Stepwise mutation of a nanobody against a Toprim domain-containing protein

The target was a Toprim domain-containing protein from Candidatus Woesearchaeota.

Target sequence: MILVPRRTNPKNIPDLDKIINWWKTLKKASLKNIIIVQRKRDSKALLNLRCKNVIYETKPLEDFIEKVYNKQKPVILLYDGTRPGDKAAEKIKSLLQQRKIKVNTRFRKLLYTFKDRTIAGIWKTIKRNAGSIRVQKELPLM

Starting nanobody, numbered sequentially along the chain: QVQLVESGGGLVQAGGSLRLSCAASGSLSLAFRVGWYRQAPGKQRELVAAIVLEVFQNYADSVKGRFTLSRDNAKNTVYLQMNSLKPEDTAVYYCNVRRRGDYWGQGTQVTVSS

Structure prediction before any mutation:
Amino acid sequence: MILVPRRTNPKNIPDLDKIINWWKTLKKASLKNIIIVQRKRDSKALLNLRCKNVIYETKPLEDFIEKVYNKQKPVILLYDGTRPGDKAAEKIKSLLQQRKIKVNTRFRKLLYTFKDRTIAGIWKTIKRNAGSIRVQKELPLM
Amino acid sequence: QVQLVESGGGLVQAGGSLRLSCAASGSLSLAFRVGWYRQAPGKQRELVAAIVLEVFQNYADSVKGRFTLSRDNAKNTVYLQMNSLKPEDTAVYYCNVRRRGDYWGQGTQVTVSS
Repeated sequence: MILVPRRTNPKNIPDLDKIINWWKTLKKASLKNIIIVQRKRDSKALLNLRCKNVIYETKPLEDFIEKVYNKQKPVILLYDGTRPGDKAAEKIKSLLQQRKIKVNTRFRKLLYTFKDRTIAGIWKTIKRNAGSIRVQKELPLM
Repeated sequence: QVQLVESGGGLVQAGGSLRLSCAASGSLSLAFRVGWYRQAPGKQRELVAAIVLEVFQNYADSVKGRFTLSRDNAKNTVYLQMNSLKPEDTAVYYCNVRRRGDYWGQGTQVTVSS
């Protein structure tokens, strides 16, 4: 049996409909909430997607929490859906809750339903599908 | 399933304008990418213009400044305004929508004469 070249799996990328719906809902929520991400690159990705009020974690953490508290808005906590992301998110969530700041983790929980569970990975998926040179294929049958 | 019907093609003199329309049978609100491709005889299909996530617009270098892509979600319609047309723009133009897969229209011929 001749081995057919293995399709590497960009086609197991999470349902684009789910990513689009997640993003549209997040963008709308960003008008009234602060979105906290872990890394500067993650904040750039969400700002490129036209989310508002996006900030990234900075040190020292106490100064960062003070800055968030002073904005007097509820928080959407959006760290990566990975074990390191879980650890970092729980630490920030605990500190925010000590200051009585309302924290929404729903958007982060939805990351576990995606193939790419990181903010950077979702952004790469979007950029890859934004380019269309690879769509130079024969027309589908009608 | 989304069906796409292009219109607005035809014969036009160099320097002229055409507006292509693509009517979709379903909602475009969840489309990841909506755009236009073209194929000249004996050539590969190439991207002309696309909108991704309502925020990114990509244009082929050969059409930048001359072509404008737009969409009207209320009418489920995508438009390509083509100005300053050149003979090398002659091709069949196809509407494309990417959602779960790629959906294509039947194509509309654009012919630009000298």

All structures and binding outcomes here were predicted by computation, and none came from an assay.

The first step was R100→V in the binder's CDR3, where arginine formed a salt bridge with target D17. Predicted binding was about unchanged, and the starting design remained the current lead. Valine only grazed D17, while the pose shifted and binder E54 gained a salt bridge with target K27. The arginine's charge seemed dispensable, perhaps because binder R99 also paired with D17.

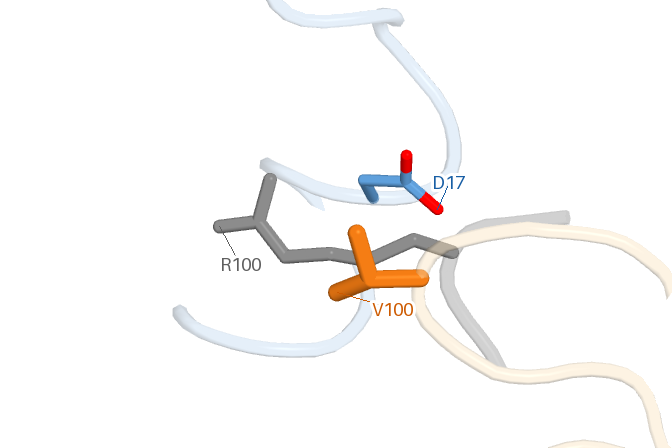
R100→V near target D17, with the old side chain in gray, the new one in orange and target residues in blue. These views use one predicted model apiece and draw its polar contacts as dashes; the text follows the consensus of the predictions, so the two can differ.

R98→P replaced a CDR3 arginine that lightly touched target N129. It underperformed in silico and was dropped. No reliable pose emerged. Proline restricts the backbone, but losing the arginine itself may have been what mattered.

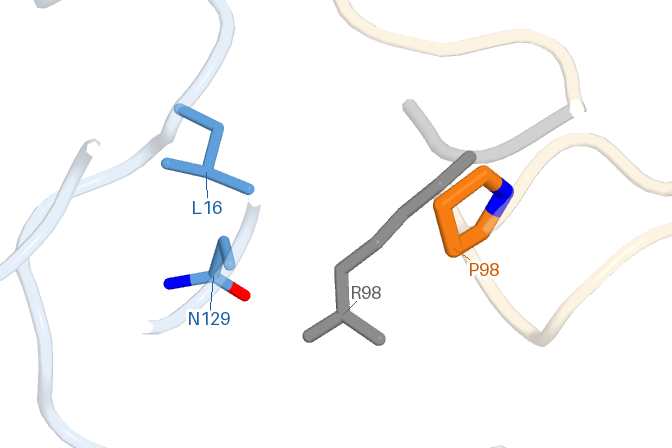
R98→P laid onto the earlier pose, with target L16 and N129.

In CDR1, F32→N changed a ring that rested against target L16, I20, I126, N129 and A130. The mutation was predicted to be harmful and was not kept. The binder could not be placed with confidence, probably because a small polar amide suited this largely nonpolar patch poorly.

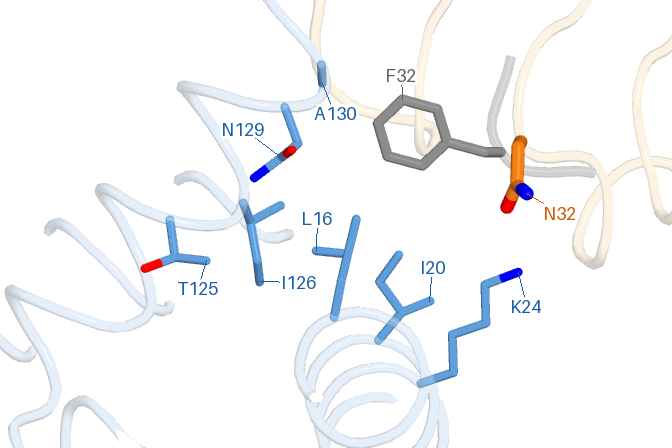
F32→N among target L16, I20, I126, N129 and A130.

R98→G removed the CDR3 side chain that brushed target N129. Predicted binding was weaker, so arginine stayed. The pose was again uncertain. Since both rigid proline and flexible glycine fell short, R98 seemed to contribute more than its faint contact suggested.

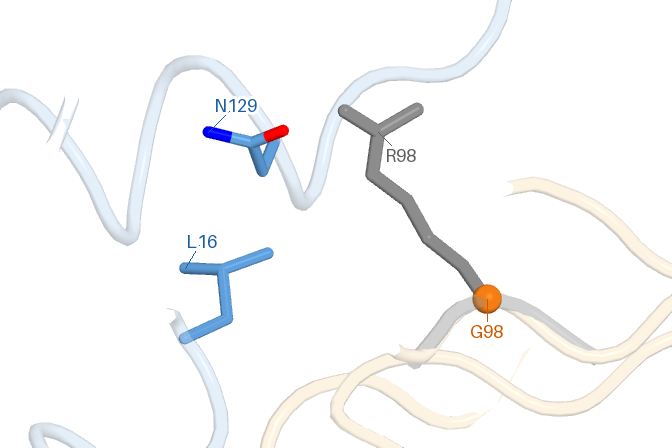
R98→G laid onto the earlier pose, with target L16 and N129.

G101→Q added a side chain at a CDR3 position with no steady target contact. The variant was superior by the score and became the current lead. Glutamine just reached target N12, and in the shifted pose binder R100 gained a backbone-to-backbone hydrogen bond with target I13 and packed against D17. The benefit may have come from settling CDR3 along the target's I13 loop.

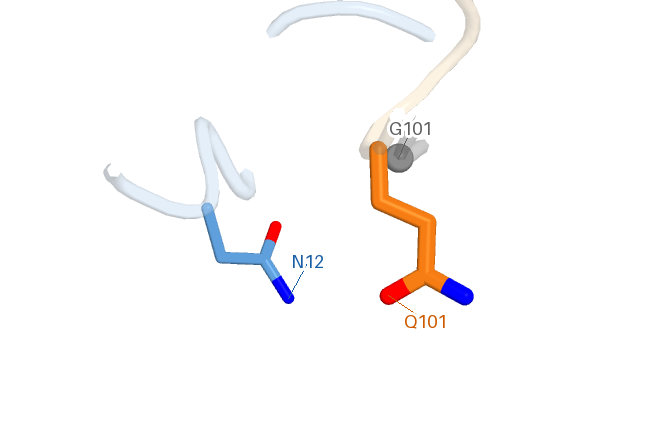
Binder G101→Q beside target N12.

S29→K altered a CDR1 residue whose backbone hydrogen-bonded to target K24. It was inferior by the score and was set aside. That bond survived, but the pose moved, costing binder L30 its packing against target N21 and binder R100 its backbone bond to I13. A long side chain probably disturbed the seating, and like charges near K24 may have added to the problem.

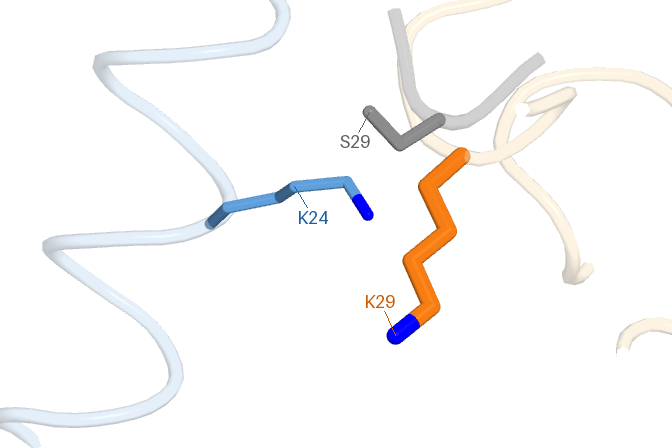
Binder S29→K beside target K24.

In CDR2, L53→G removed a leucine that lay against target I20, W23 and I126. Predicted binding was far weaker, and the mutation was discarded. No dependable pose was found. Glycine left nothing to cover these hydrophobic helix residues, suggesting that L53 was a main anchor.

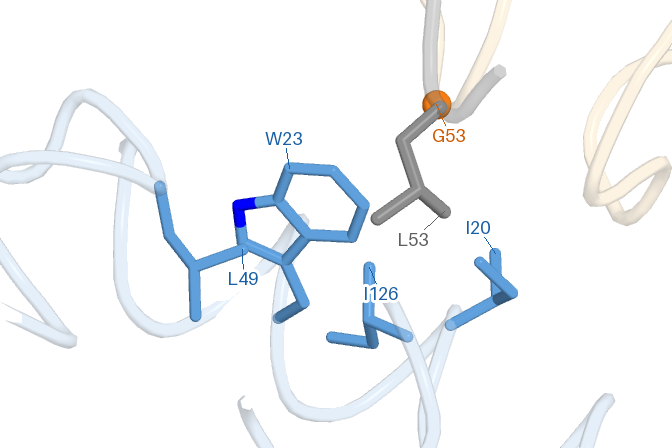
L53→G with target I20, W23, L49 and I126.

R98→N changed the CDR3 arginine, which in the current lead lightly touched target K11, I13, L16 and N129. The variant underperformed by a wide margin in silico and was dropped. Its placement was unresolved. A short polar side chain evidently could not stand in for arginine either, so reach or charge probably mattered.

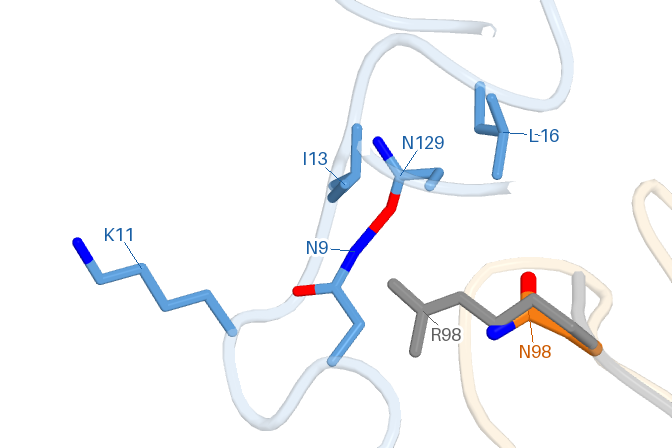
R98→N laid onto the earlier pose, with target N9, K11, I13, L16 and N129.

N58→K replaced a CDR2 asparagine at the fringe of target S132 and R134. It was predicted to be harmful and was not carried forward. The complex could not be modelled reliably, so repulsion between the lysine and R134 was only a possible explanation.

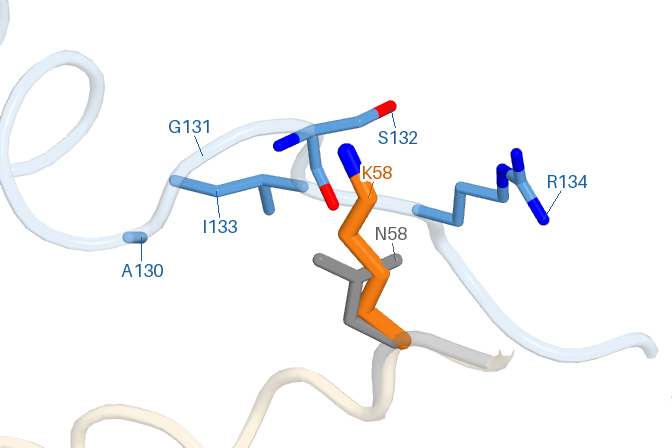
N58→K laid onto the earlier pose, with target residues A130 through R134.

S29→Q put a neutral amide on the CDR1 residue whose backbone bonded to target K24. It was inferior by the score, and serine stayed. The bond persisted in a shifted pose, and the contacts did not explain the decline. With both lysine and glutamine worse, length seemed a likelier cause than charge alone.

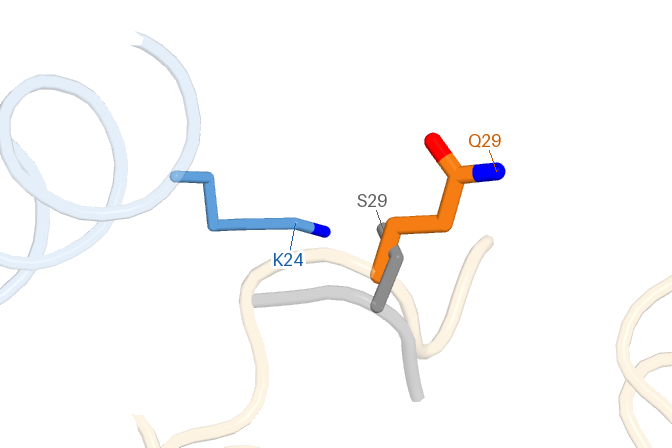
Binder S29→Q beside target K24.

Next door in CDR1, L30→D replaced a leucine packed against target N21. Predicted binding was weaker, and the current lead stood. Aspartate only skimmed target K24. In the shifted pose, binder R33 and Y37 gained hydrogen bonds to the backbone of target A130 to S132, but binder R99 lost its salt bridge with D17 and R100 its bond to I13. The leucine probably helped hold the binder in an orientation that suited CDR3.

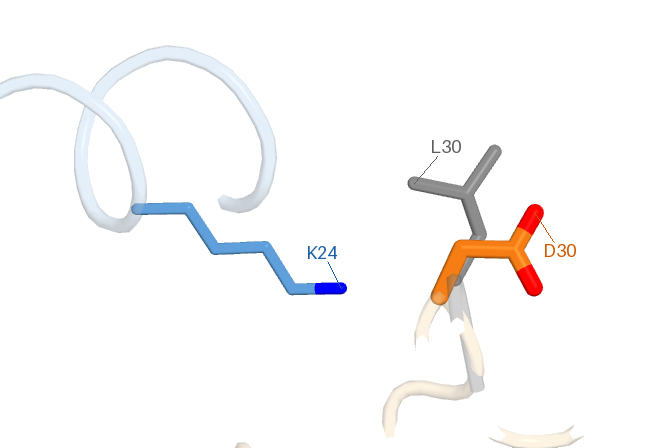
Binder L30→D near target K24.

F32→L put a smaller hydrophobe in place of the CDR1 ring that touched target L16, I20, I126, N129 and A130. It outperformed the current lead in silico and replaced it. Leucine retained L16, N129 and A130, and a shift let binder L30 pack against target D17. Taken with the asparagine result, this suggested that the patch needed a nonpolar side chain but not an aromatic one.

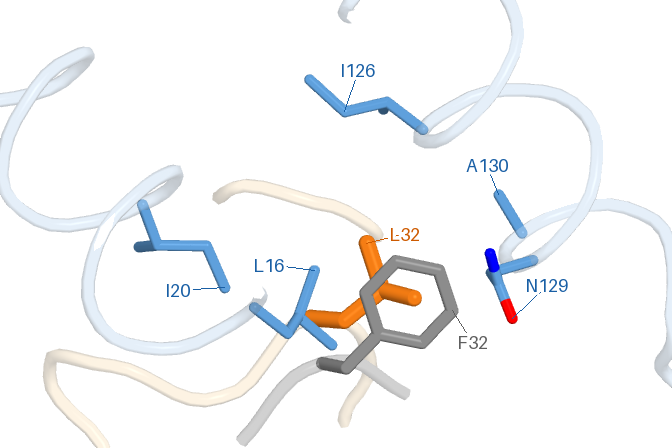
F32→L among target L16, I20, I126, N129 and A130.

D102→G removed a CDR3 aspartate in slight contact with target T8. The mutation was predicted to be harmful and was left behind. Glycine made no steady contact, and as the pose moved, binder R33 lost its packing against target I133. Added flexibility may have loosened CDR3.

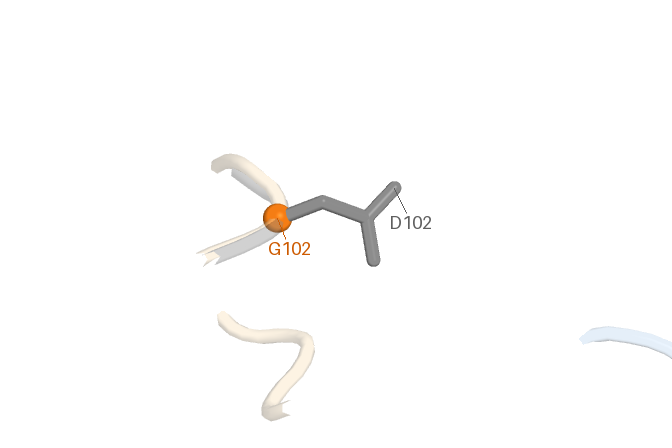
The binder's D102→G mutation, with no target residue close enough to draw.

V52→Y enlarged a CDR2 residue that sat against target A130. It was inferior by the score and was not adopted. Tyrosine reached target G131 and I133 as well as A130, but the pose shifted, separating binder L30 from target N21 and binder R33 from I133. The larger ring apparently won its contacts at the expense of CDR1.

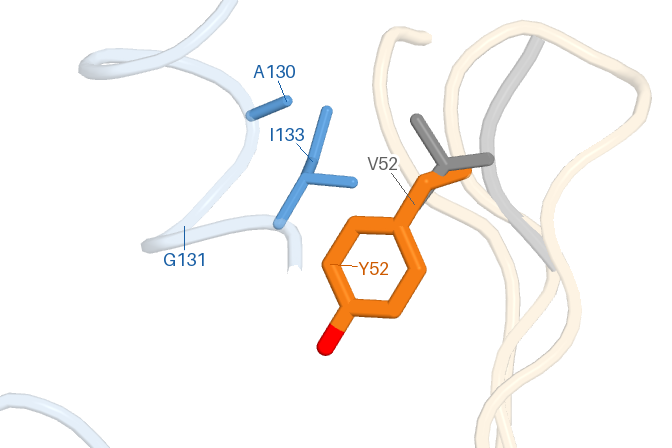
V52→Y with target A130, G131 and I133.

R100→N changed the CDR3 arginine that packed against and salt-bridged target D17 while bonding backbone to backbone with I13. Predicted binding was stronger, and this became the current lead. Asparagine gave up the salt bridge but kept the I13 bond and the D17 packing, and added a backbone hydrogen bond to D17. The pose shifted, bringing binder L32 against target I20 and L53 against L49, though binder R98 lost a hydrogen bond to N129. Valine had already suggested that the charge was optional, and a compact polar residue seemed to fit the start of the D17 helix better.

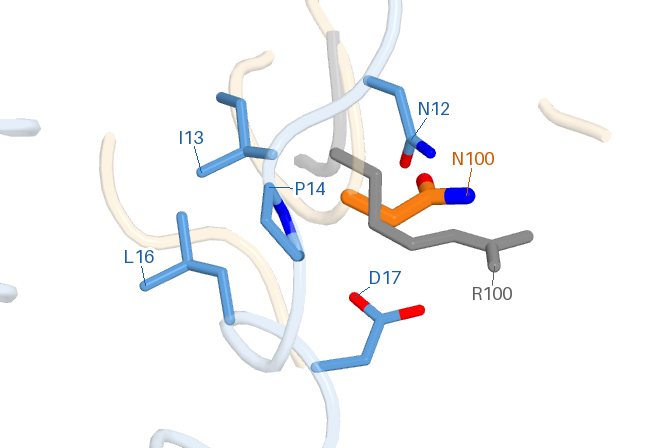
R100→N with target N12, I13, P14, L16 and D17.

F56→L shrank a CDR2 ring that by then lay against target R50, L139 and P140. It underperformed in silico, so phenylalanine stayed. Leucine packed against target W123 instead, and the shift cost the binder's L30, L32 and L53 their respective contacts with target N21, I20 and L49. The broad ring, a good partner for arginine and proline, may have steadied this edge of the interface.

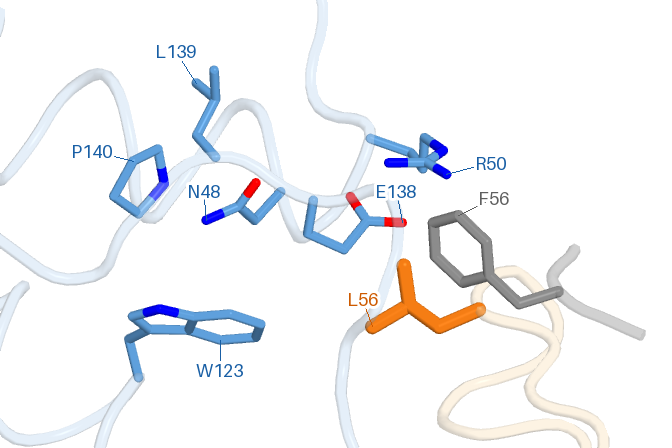
F56→L with target R50, W123, L139 and P140.

L32→I swapped isomers at the CDR1 position touching target L16, I20, N129 and A130. Predicted binding was weaker, and leucine was retained. Isoleucine touched the same residues, but the pose moved and binder L53, F56 and R98 lost packing against target L49, L139 and I13, respectively. Branching nearer the backbone probably changed the seating, so shape seemed to matter along with hydrophobicity.

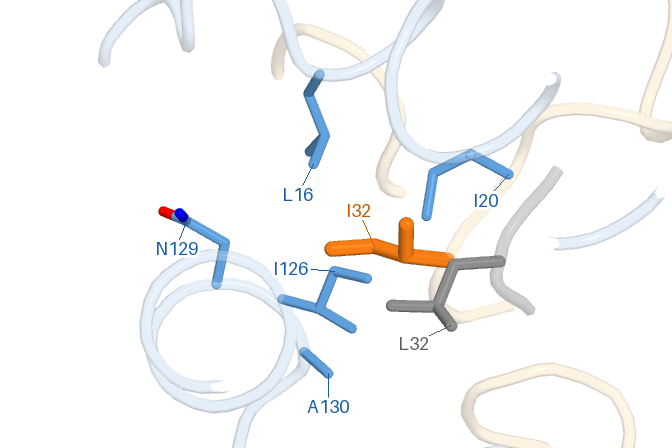
L32→I among target L16, I20, I126, N129 and A130.

D102→V replaced the CDR3 aspartate that grazed target T8. The mutation was predicted to be helpful and was kept. Valine packed against target P10. In the shifted pose, binder L32 reached target I126, while binder R98 traded a hydrogen bond to the N129 backbone for one to the K11 backbone and packed against L16. Because glycine had been worse, the gain likely came from supplying a nonpolar partner for P10 and not merely from removing the charge.

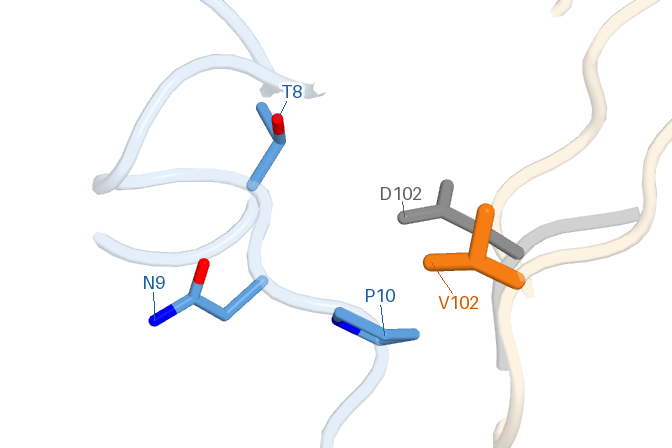
D102→V with target T8, N9 and P10.

The best design overall carried F32→L, R100→N, G101→Q and D102→V. It was far superior to the start by the score, and its interface was predicted with confidence.

Final sequence: QVQLVESGGGLVQAGGSLRLSCAASGSLSLALRVGWYRQAPGKQRELVAAIVLEVFQNYADSVKGRFTLSRDNAKNTVYLQMNSLKPEDTAVYYCNVRRNQVYWGQGTQVTVSS

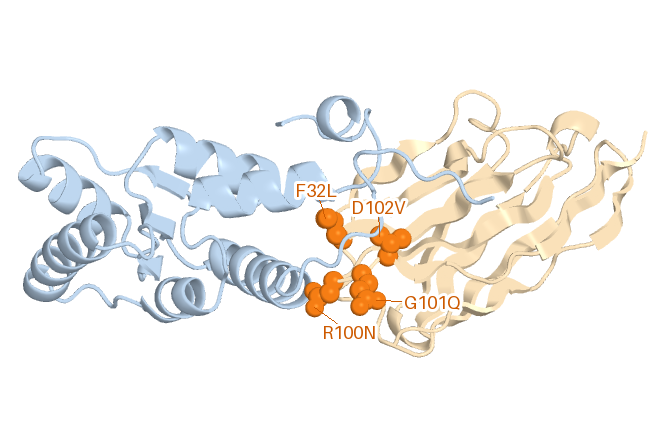
The final complex, with the target in pale blue, the binder in pale orange and the side chains that differ from the start as orange spheres.

The predictions favored nonpolar cover for the target's helical surface, with binder L32 against L16, I20, I126, N129 and A130, and binder L53 against W23, L49 and I126. Around these, the preferred binder residues were a small serine at 29, leucine at 30, a compact valine at 52, an aromatic ring at 56 near target R50, and asparagine at 58 bonding to target S132. Binder E54 and R99 formed salt bridges with target K24 and D17, though neither was mutated to test its worth.

Along the target's N9 to D17 stretch, the predictions favored a closely fitted CDR3. Binder R98 bonded to the backbone of target N9 and K11, N100 to the backbone of I13, P14, L16 and D17, and Q101 and V102 lay against N12 and P10. The changes they disfavored in the binder were replacing R98, stripping the side chain from 53 or 102, putting asparagine or isoleucine at 32, aspartate at 30, lysine at 58 or leucine at 56, and adding bulk at 29 or 52.